# Editing a nanobody against a CBS domain-containing protein

The target was a CBS domain-containing protein: MAQHISEIMTADPITVEPRTTLSEVARLMRDEDFGEVLISDQDQLRGVVTDRDLVVRAMADARDVNSTYAQDVCSSDVVTCAPDAEIDEAVRLMRENAVRRLPVVDGDELVGTVTIGDLALERDPHSALADVSSAEPNR

The starting binder was a nanobody (VHH) of 117 residues: EVQLVESGGGLVQPGRSLTLSCAASGFTFRDYDMGWYRQAPGKQRELVAAIFLTRPIYADSVKGRFTISRDNAKNSIYLQMNSLRPEDTALYYCAAIDMLGTGESYWGQGTQVTVSS

Predicted structure:
């Protein structure tokens, strides 16, 4: 039974660089079926860009999506957890901050991600994702 | 020629409902994400609701009151606006959002919604 986030996280997370264009971010979201994408520069977490950020920001700038960058629309206010964090701590962070996914950061280095689905299976495999299925789709 | 034609705006009393429609032509509708934006006097244009990669996204101020829907067979999107408030008064624009960078994004001319007692 896992006790720490590093035991269940997805190592080697999918990220984009700060100067990745919005159109490239959108393609990644479509291809990977993600609602958000992490921005990493030399393995350091710089921010997150969400589908909401894309929709809000892309129409406010007269430039096309091939010349606007992820760094220009991202949120820097990112809730993270440490790889040695306990499962219950990560669950609390997700609930308190209304997020379904946490970047895992060791010092300054982005080392993985963990989802609420990952945590739900570790705490109670039989009740899998019941609370998550009731969450609003637009958060 | 690309056209986005909004309809369904008007003057209504607070607490009432309206349905906005947007008919699109001149582009491959299913390739675009679609949305509704609004601009009140003296304010910047803001997102109201969008369907992005099949998911609805709402501004916080309209969650639970407004519902966006999309009909690819009719090249149309709709905005059901319930429990209207005076602060919902604005010019409402339909938008075709080119997030994949294959063409251009497009705007309609807008339909006025006025909520006043």
């Amino acid at each position: 039974m896992a006790q720490h986030i590093s035991e269940i996280m997805t190592a080697d997370p999918i990220t984009v660089e700060p100067r990745t264009t919005l159109s490239e971010v959108a393609r990644l979201m479509r291809d990977e079926d993600f609602g958000e994408v992490l921005i990493s520069d030399q393995d350091q977490l710089r921010g997150v860009v969400t589908d909401r950020d894309l929709v809000v920001r892309a129409m406010a700038d007269a430039r096309d999506v091939n010349s606007t960058y992820a760094q220009d629309v991202c949120s820097s206010d990112v809730v993270t957890c440490a790889p040695d964090a306990e499962i219950d701590e990560a669950v609390r962070l997700m609930r308190e901050n209304a997020v379904r996914r946490l970047p895992v950061v060791d010092g300054d280095e982005l080392v993985g991600t963990v989802t609420i689905g990952d945590l739900a299976l570790e705490r109670d495999p039989h009740s899998a994702l019941a609370d998550v299925s009731s969450a609003e789709p637009n958060r | 020629e690309v056209q986005l034609v909004e309809s369904g705006g008007g003057l209504v009393q607070p607490g009432r409902s309206l349905t906005l429609s947007c008919a699109a032509s001149g582009f491959t509708f299913r390739d675009y994400d679609m949305g509704w934006y609004r601009q009140a006097p003296g304010k910047q244009r803001e997102l109201v609701a969008a369907i992005f990669l099949t998911r609805p996204i709402y501004a916080d101020s309209v969650k639970g009151r407004f519902t966006i829907s999309r009909d690819n067979a009719k090249n149309s999107i709709y905005l059901q606006m319930n429990s209207l408030r005076p602060e919902d008064t604005a010019l409402y624009y339909c938008a075709a959002i080119d997030m994949l960078g294959t063409g251009e994004s497009y705007w309609g001319q807008g339909t006025q919604v006025t909520v006043s007692s």

The site on the target was mostly helical. One stretch supplied S23, A26, R27, M29 and R30, another supplied D51, R52, L54, V55, M59 and A60, and a loop added V65 and N66. The nanobody met this mix of nonpolar and charged residues with CDR2, CDR3 and part of its framework. Numbering is sequential along each chain and follows no antibody scheme.

All structures and outcomes here were predicted by computation, and none was tested experimentally. Each step was made on, and compared with, the working design, meaning the best variant up to that point.

## Step 1: M99I

M99I, in CDR3, was predicted to impair binding. The methionine had lain against target A26, L54, A58 and V65, and with isoleucine the nanobody could not be placed reliably. Both side chains are nonpolar, so shape was the likely issue: a flexible methionine can reach into a recess that a shorter, branched residue cannot. M99 stayed.

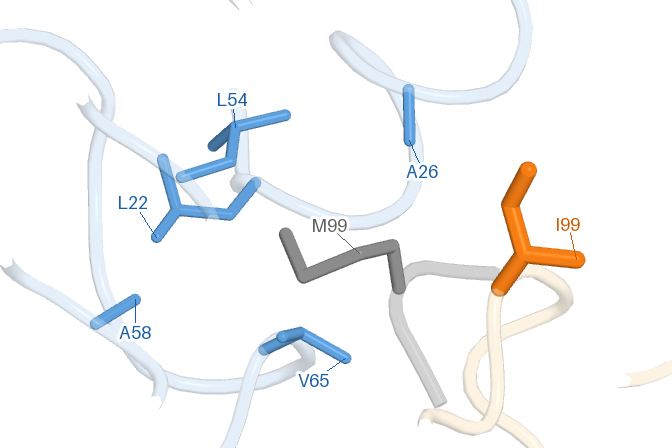
M99I is shown among target L22, A26, L54, A58 and V65, with the old side chain in gray, the new one in orange and target residues in blue. In every panel, a dashed line is a polar contact in that particular model; only those that persist from model to model count as bonds in the text.

## Step 2: A50V+I57D+I97V

The calculation disfavored A50V+I57D+I97V. In CDR2, A50 had grazed target V55 and I57 had rested on target D51 and R52, while I97 in CDR3 had met target M59. The variant had no dependable pose. An aspartate beside target D51 may have been repelled, but the three edits could not be judged separately, and all were dropped.

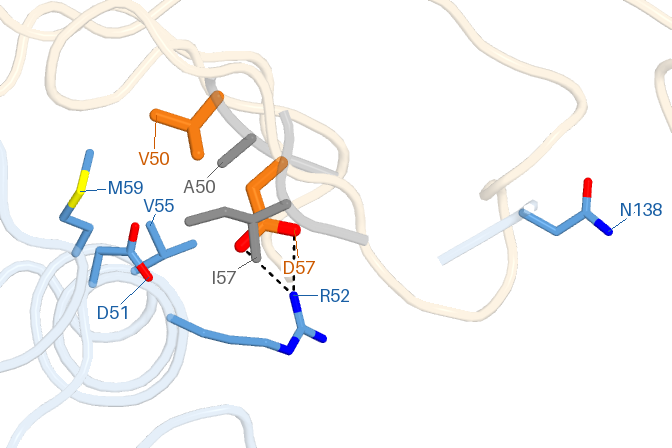
I57D and A50V appear with target D51, R52, V55, M59 and N138.

## Step 3: P56S+A59D+S105E

P56S+A59D+S105E was expected to hurt. The two CDR2 residues had contributed little directly, with P56 making no lasting contact and A59 only brushing target R52. S105 in CDR3 had sat against target M59. A charge beside that methionine could be costly, as could losing a stiffening proline, but the variant's placement was too uncertain to tell. The starting design was retained.

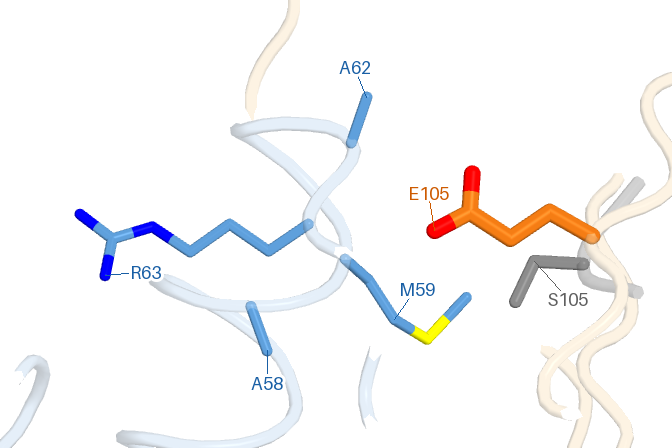
S105E is drawn near target A58, M59, A62 and R63.

## Step 4: G101Y

With G101Y in CDR3, predicted binding was greatly improved. Glycine had offered only a backbone hydrogen bond to target N66. Tyrosine kept that bond, lay against target R27 and hydrogen-bonded to target R30. Its chemistry plausibly suited these arginines, since the ring provides a flat surface and the hydroxyl a polar partner.

Elsewhere, binder F52 gained contact with target A26, and binder R55 formed a salt bridge with target D33 and a hydrogen bond to the backbone of target F34. This variant became the working design.

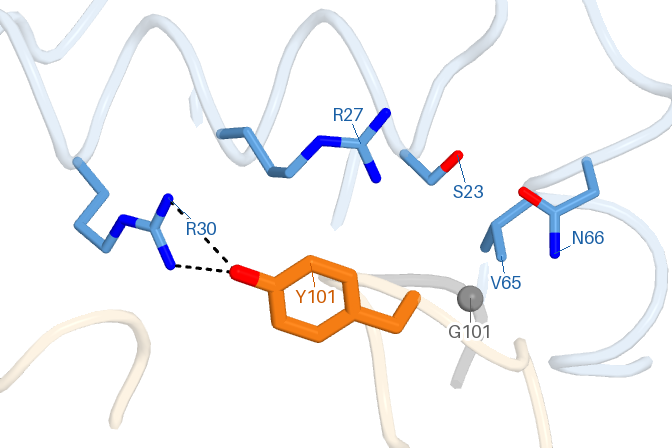
G101Y is shown with target S23, R27, R30, V65 and N66.

## Step 5: G103W

G103W, also in CDR3, was strongly disfavored by the calculation. The glycine had only skimmed target V65 and N66, and the tryptophan variant yielded no trustworthy complex. There may have been no room for so large a ring, or the loop may have needed a backbone shape that glycine adopts easily. G103 was kept.

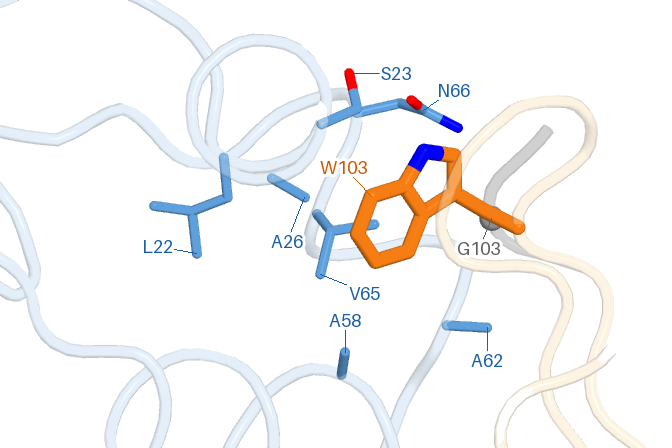
G103W appears with target residues including A58, A62, V65 and N66.

## Step 6: E104L

The E104L variant was predicted to bind much more weakly and was set aside. This CDR3 glutamate had no consistent partner on the target, and the variant could not be positioned with confidence, so the contacts did not explain the loss. An effect on the loop's own shape was one possibility.

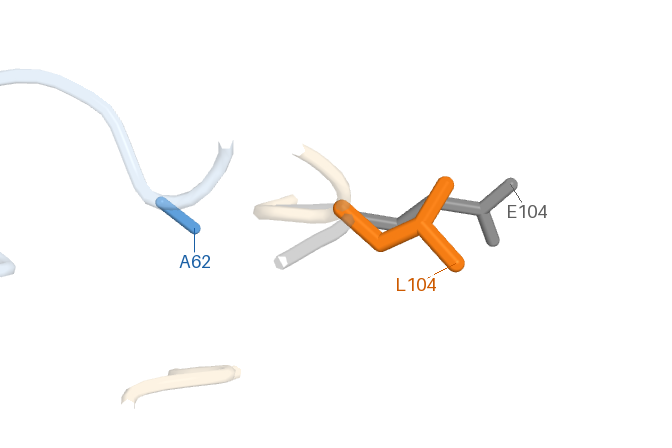
E104L, laid onto the earlier design's pose, is shown near target A62.

## Step 7: Y58K

Y58K in CDR2 left predicted binding essentially unchanged. Tyrosine and lysine both hydrogen-bonded to target R52 through their backbone. A main-chain bond can survive a change of side chain, which probably explained the tolerance. The working design kept Y58.

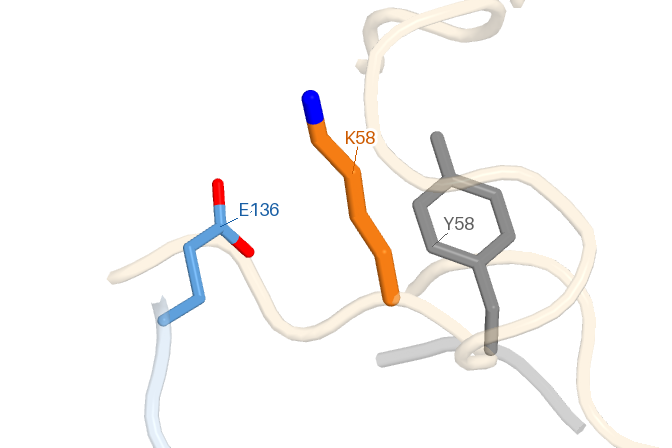
Y58K is drawn with target E136.

## Step 8: F52Y

Predicted binding was reduced by F52Y. This CDR2 phenylalanine had nestled among target A26, M29, D51, L54 and V55, spanning both helical stretches. Tyrosine lost the contact with A26 and held the rest. Its added hydroxyl was probably awkward in a snug, largely nonpolar space, and the edit was not adopted.

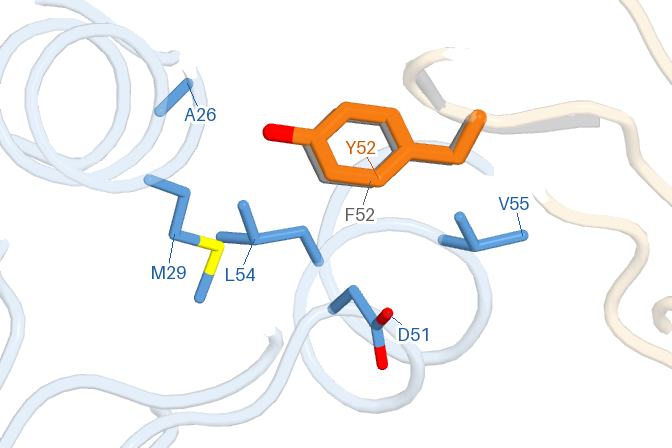
F52Y is shown among target A26, M29, D51, L54 and V55.

## Step 9: F52I+Y58I+Y101N

F52I+Y58I+Y101N was expected to hurt badly. It removed the F52 ring from between the target's helical stretches and the Y101 ring from target R27 and R30, and it altered the residue whose backbone bonded to target R52. No reliable pose emerged. Loss of the rings at 52 and 101 was a reasonable explanation, though no edit was isolated, and none was kept.

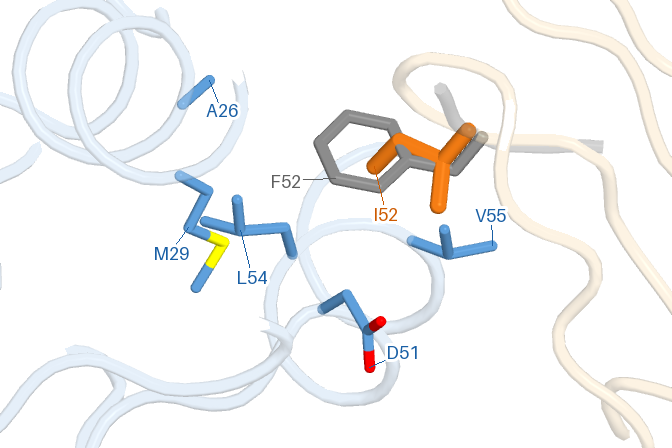
F52I appears with target A26, M29, D51, L54 and V55.

## Step 10: D33T+Y58S+D98N

D33T+Y58S+D98N was predicted to improve binding. In CDR1, binder D33 had made no regular contact, whereas threonine lightly touched target V55. S58 preserved the backbone bond to target R52, and N98 in CDR3 grazed target V65 as the aspartate had. Removing a charge near the nonpolar patch may have helped, but these small contact changes did not single out a cause. All three edits entered the working design.

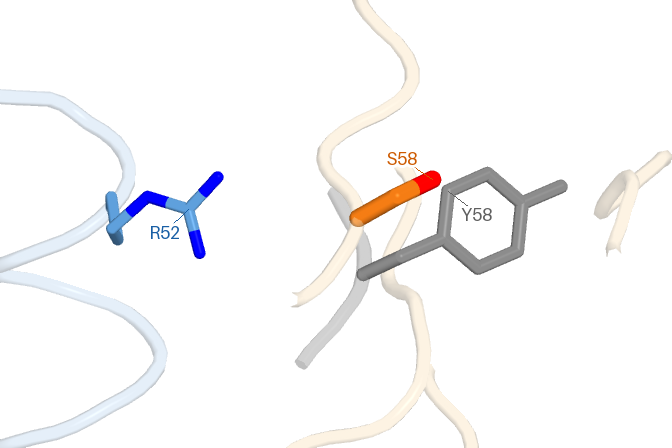
Y58S is shown beside target R52.

## Step 11: S58K

S58K made no appreciable difference to predicted binding. The backbone hydrogen bond to target R52 persisted once more. Lysine had now matched both tyrosine and serine, suggesting that the side chain at binder position 58 mattered little. Serine remained.

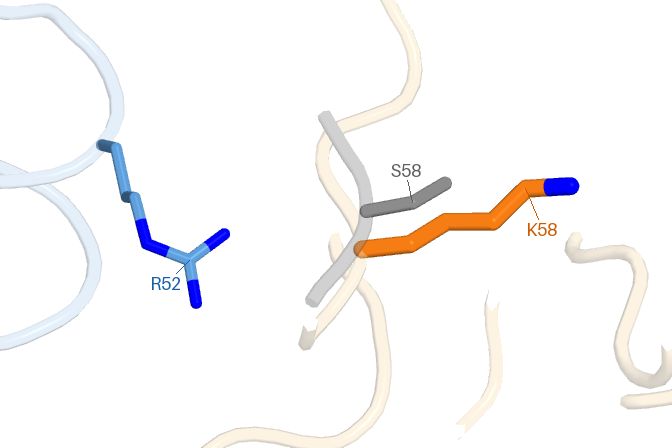
S58K is drawn next to target R52.

## Step 12: R55L

The calculation was indifferent to R55L in CDR2. The arginine's salt bridge with target D51 gave way to simple packing by leucine. Binder T33 and A50 gained contact with target M59, and framework Y37 bonded to that residue's backbone, while binder I57 lost touch with target D51. The gains may have offset the losses, or the salt bridge may have been worth little, as is common near solvent. R55 stayed.

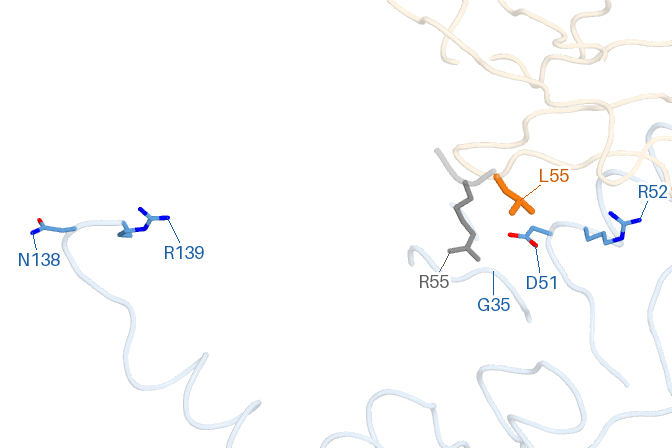
R55L appears with target G35, D51, R52, N138 and R139.

## Step 13: T102Y

T102Y in CDR3 was predicted to impair binding and was discarded. Threonine had just reached target N66, and tyrosine made only glancing contact with target V65 and N66. The larger residue found no substantial surface to rest on, but the contacts gave no clear reason for the decline.

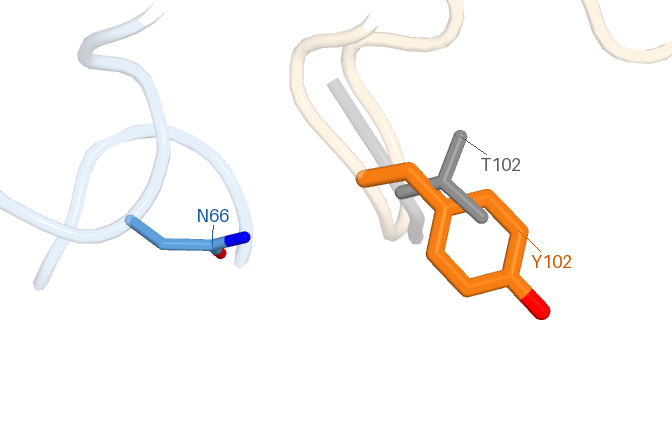
T102Y is shown near target N66.

## Step 14: N98D

N98D, which restored the starting residue, was favored by the calculation and carried forward. Either side chain only brushed target V65, and the contact changes lay elsewhere. Binder T33 settled against target M59, binder Y37 bonded to the M59 backbone, and framework L47 met target A60. The aspartate may have acted indirectly, through the shape of CDR3.

This result also implied that the gain in step 10 came from D33T+Y58S. Given the tolerance at position 58, D33T was the likelier source, although it was never tried alone.

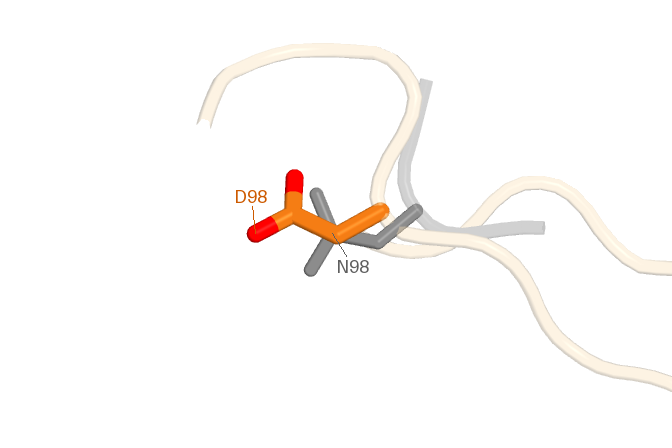
N98D is shown with no target residue close enough to be drawn.

## Step 15: L100I

L100I in CDR3 sharply reduced predicted binding. Leucine had lain across target A26, R27 and R30. Isoleucine kept the first two contacts and the backbone bond to R27, but lost R30. The contacts gained in step 14 also disappeared, as binder Y37 bonded instead to the backbone of target V55 and binder L47 met target V56. Branching closer to the backbone apparently shortened the side chain's reach and shifted the nanobody. Leucine was retained.

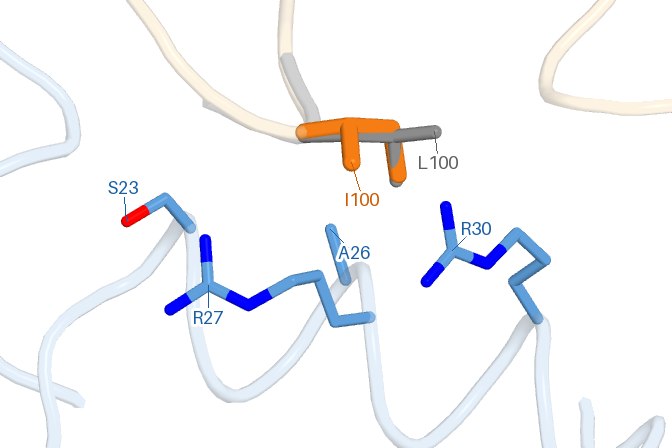
L100I is drawn with target S23, A26, R27 and R30.

## Step 16: R55N

After R55N, predicted binding was about the same. Asparagine replaced the salt bridge and packing against target D51 with a hydrogen bond. Together with R55L, this suggested that binder position 55 did not need a positive charge. The working design was left as it was.

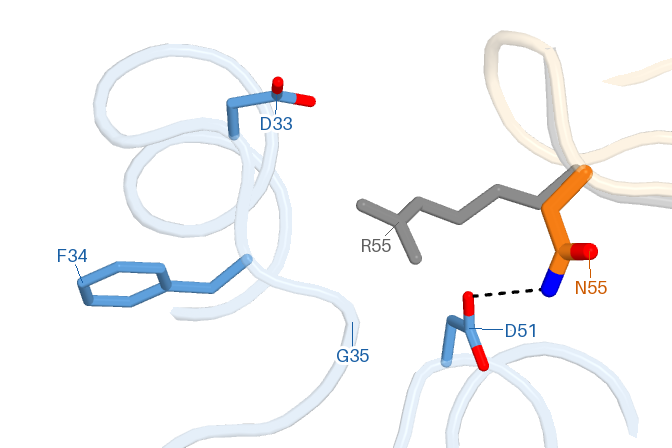
R55N appears with target D33, F34, G35 and D51.

## Step 17: F52L+I57Y+L100W

The F52L+I57Y+L100W variant was predicted to bind far more weakly. L52 reached target D51 and L54 but lost A26, M29 and V55. Y57 exchanged target D51 for V56, while W100 kept the partners that leucine had. Binder R55 also stopped packing against target D51, and binder S58 lost its backbone bond to target R52. An underfilled space at 52 and a displaced CDR2 were plausible causes, but the edits were not separated, and none was adopted.

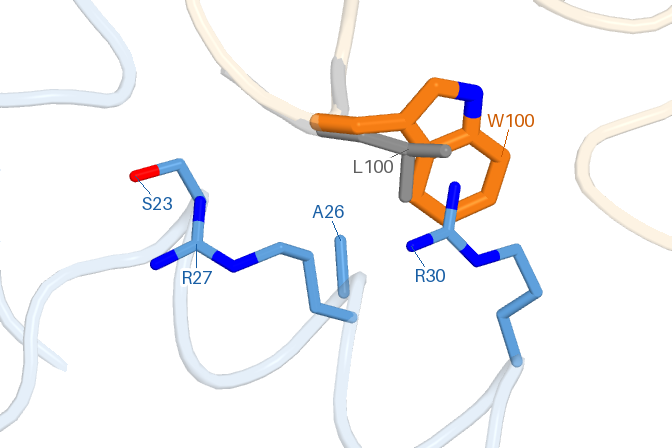
L100W is shown with target S23, A26, R27 and R30.

## The final design

The best design overall was the working design from step 14: EVQLVESGGGLVQPGRSLTLSCAASGFTFRDYTMGWYRQAPGKQRELVAAIFLTRPISADSVKGRFTISRDNAKNSIYLQMNSLRPEDTALYYCAAIDMLYTGESYWGQGTQVTVSS

It differed from the start by D33T+Y58S+G101Y. It was predicted to bind much more tightly than the starting nanobody, and its interface was modelled with confidence.

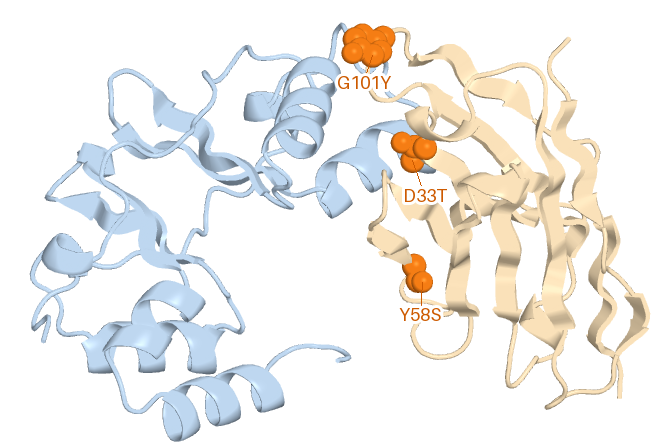
The whole final complex is shown with the target in pale blue, the binder in pale orange and the side chains that differ from the start as orange spheres.

## What this target wants from a binder

The predictions favored closely fitted nonpolar side chains at the center: phenylalanine at binder position 52 between the helical stretches, and methionine at 99 against target L54, M59 and V65. At target R27 and R30, they favored leucine at 100 and tyrosine at 101, the latter giving the largest predicted gain.

Around this core, binder T33, Y37, L47, A50 and I97 covered the patch formed by target V55, M59 and A60, where uncharged residues appeared to suit. Target R52 was held by binder I57, the backbone at 58 and a salt bridge from framework D60. Binder positions 55 and 58 accepted quite different side chains.

The predictions argued against even conservative swaps such as F52Y, M99I and L100I, and against large aromatic residues at 102 and 103. They also favored keeping binder D98 and E104, although these had little or no direct contact with the target.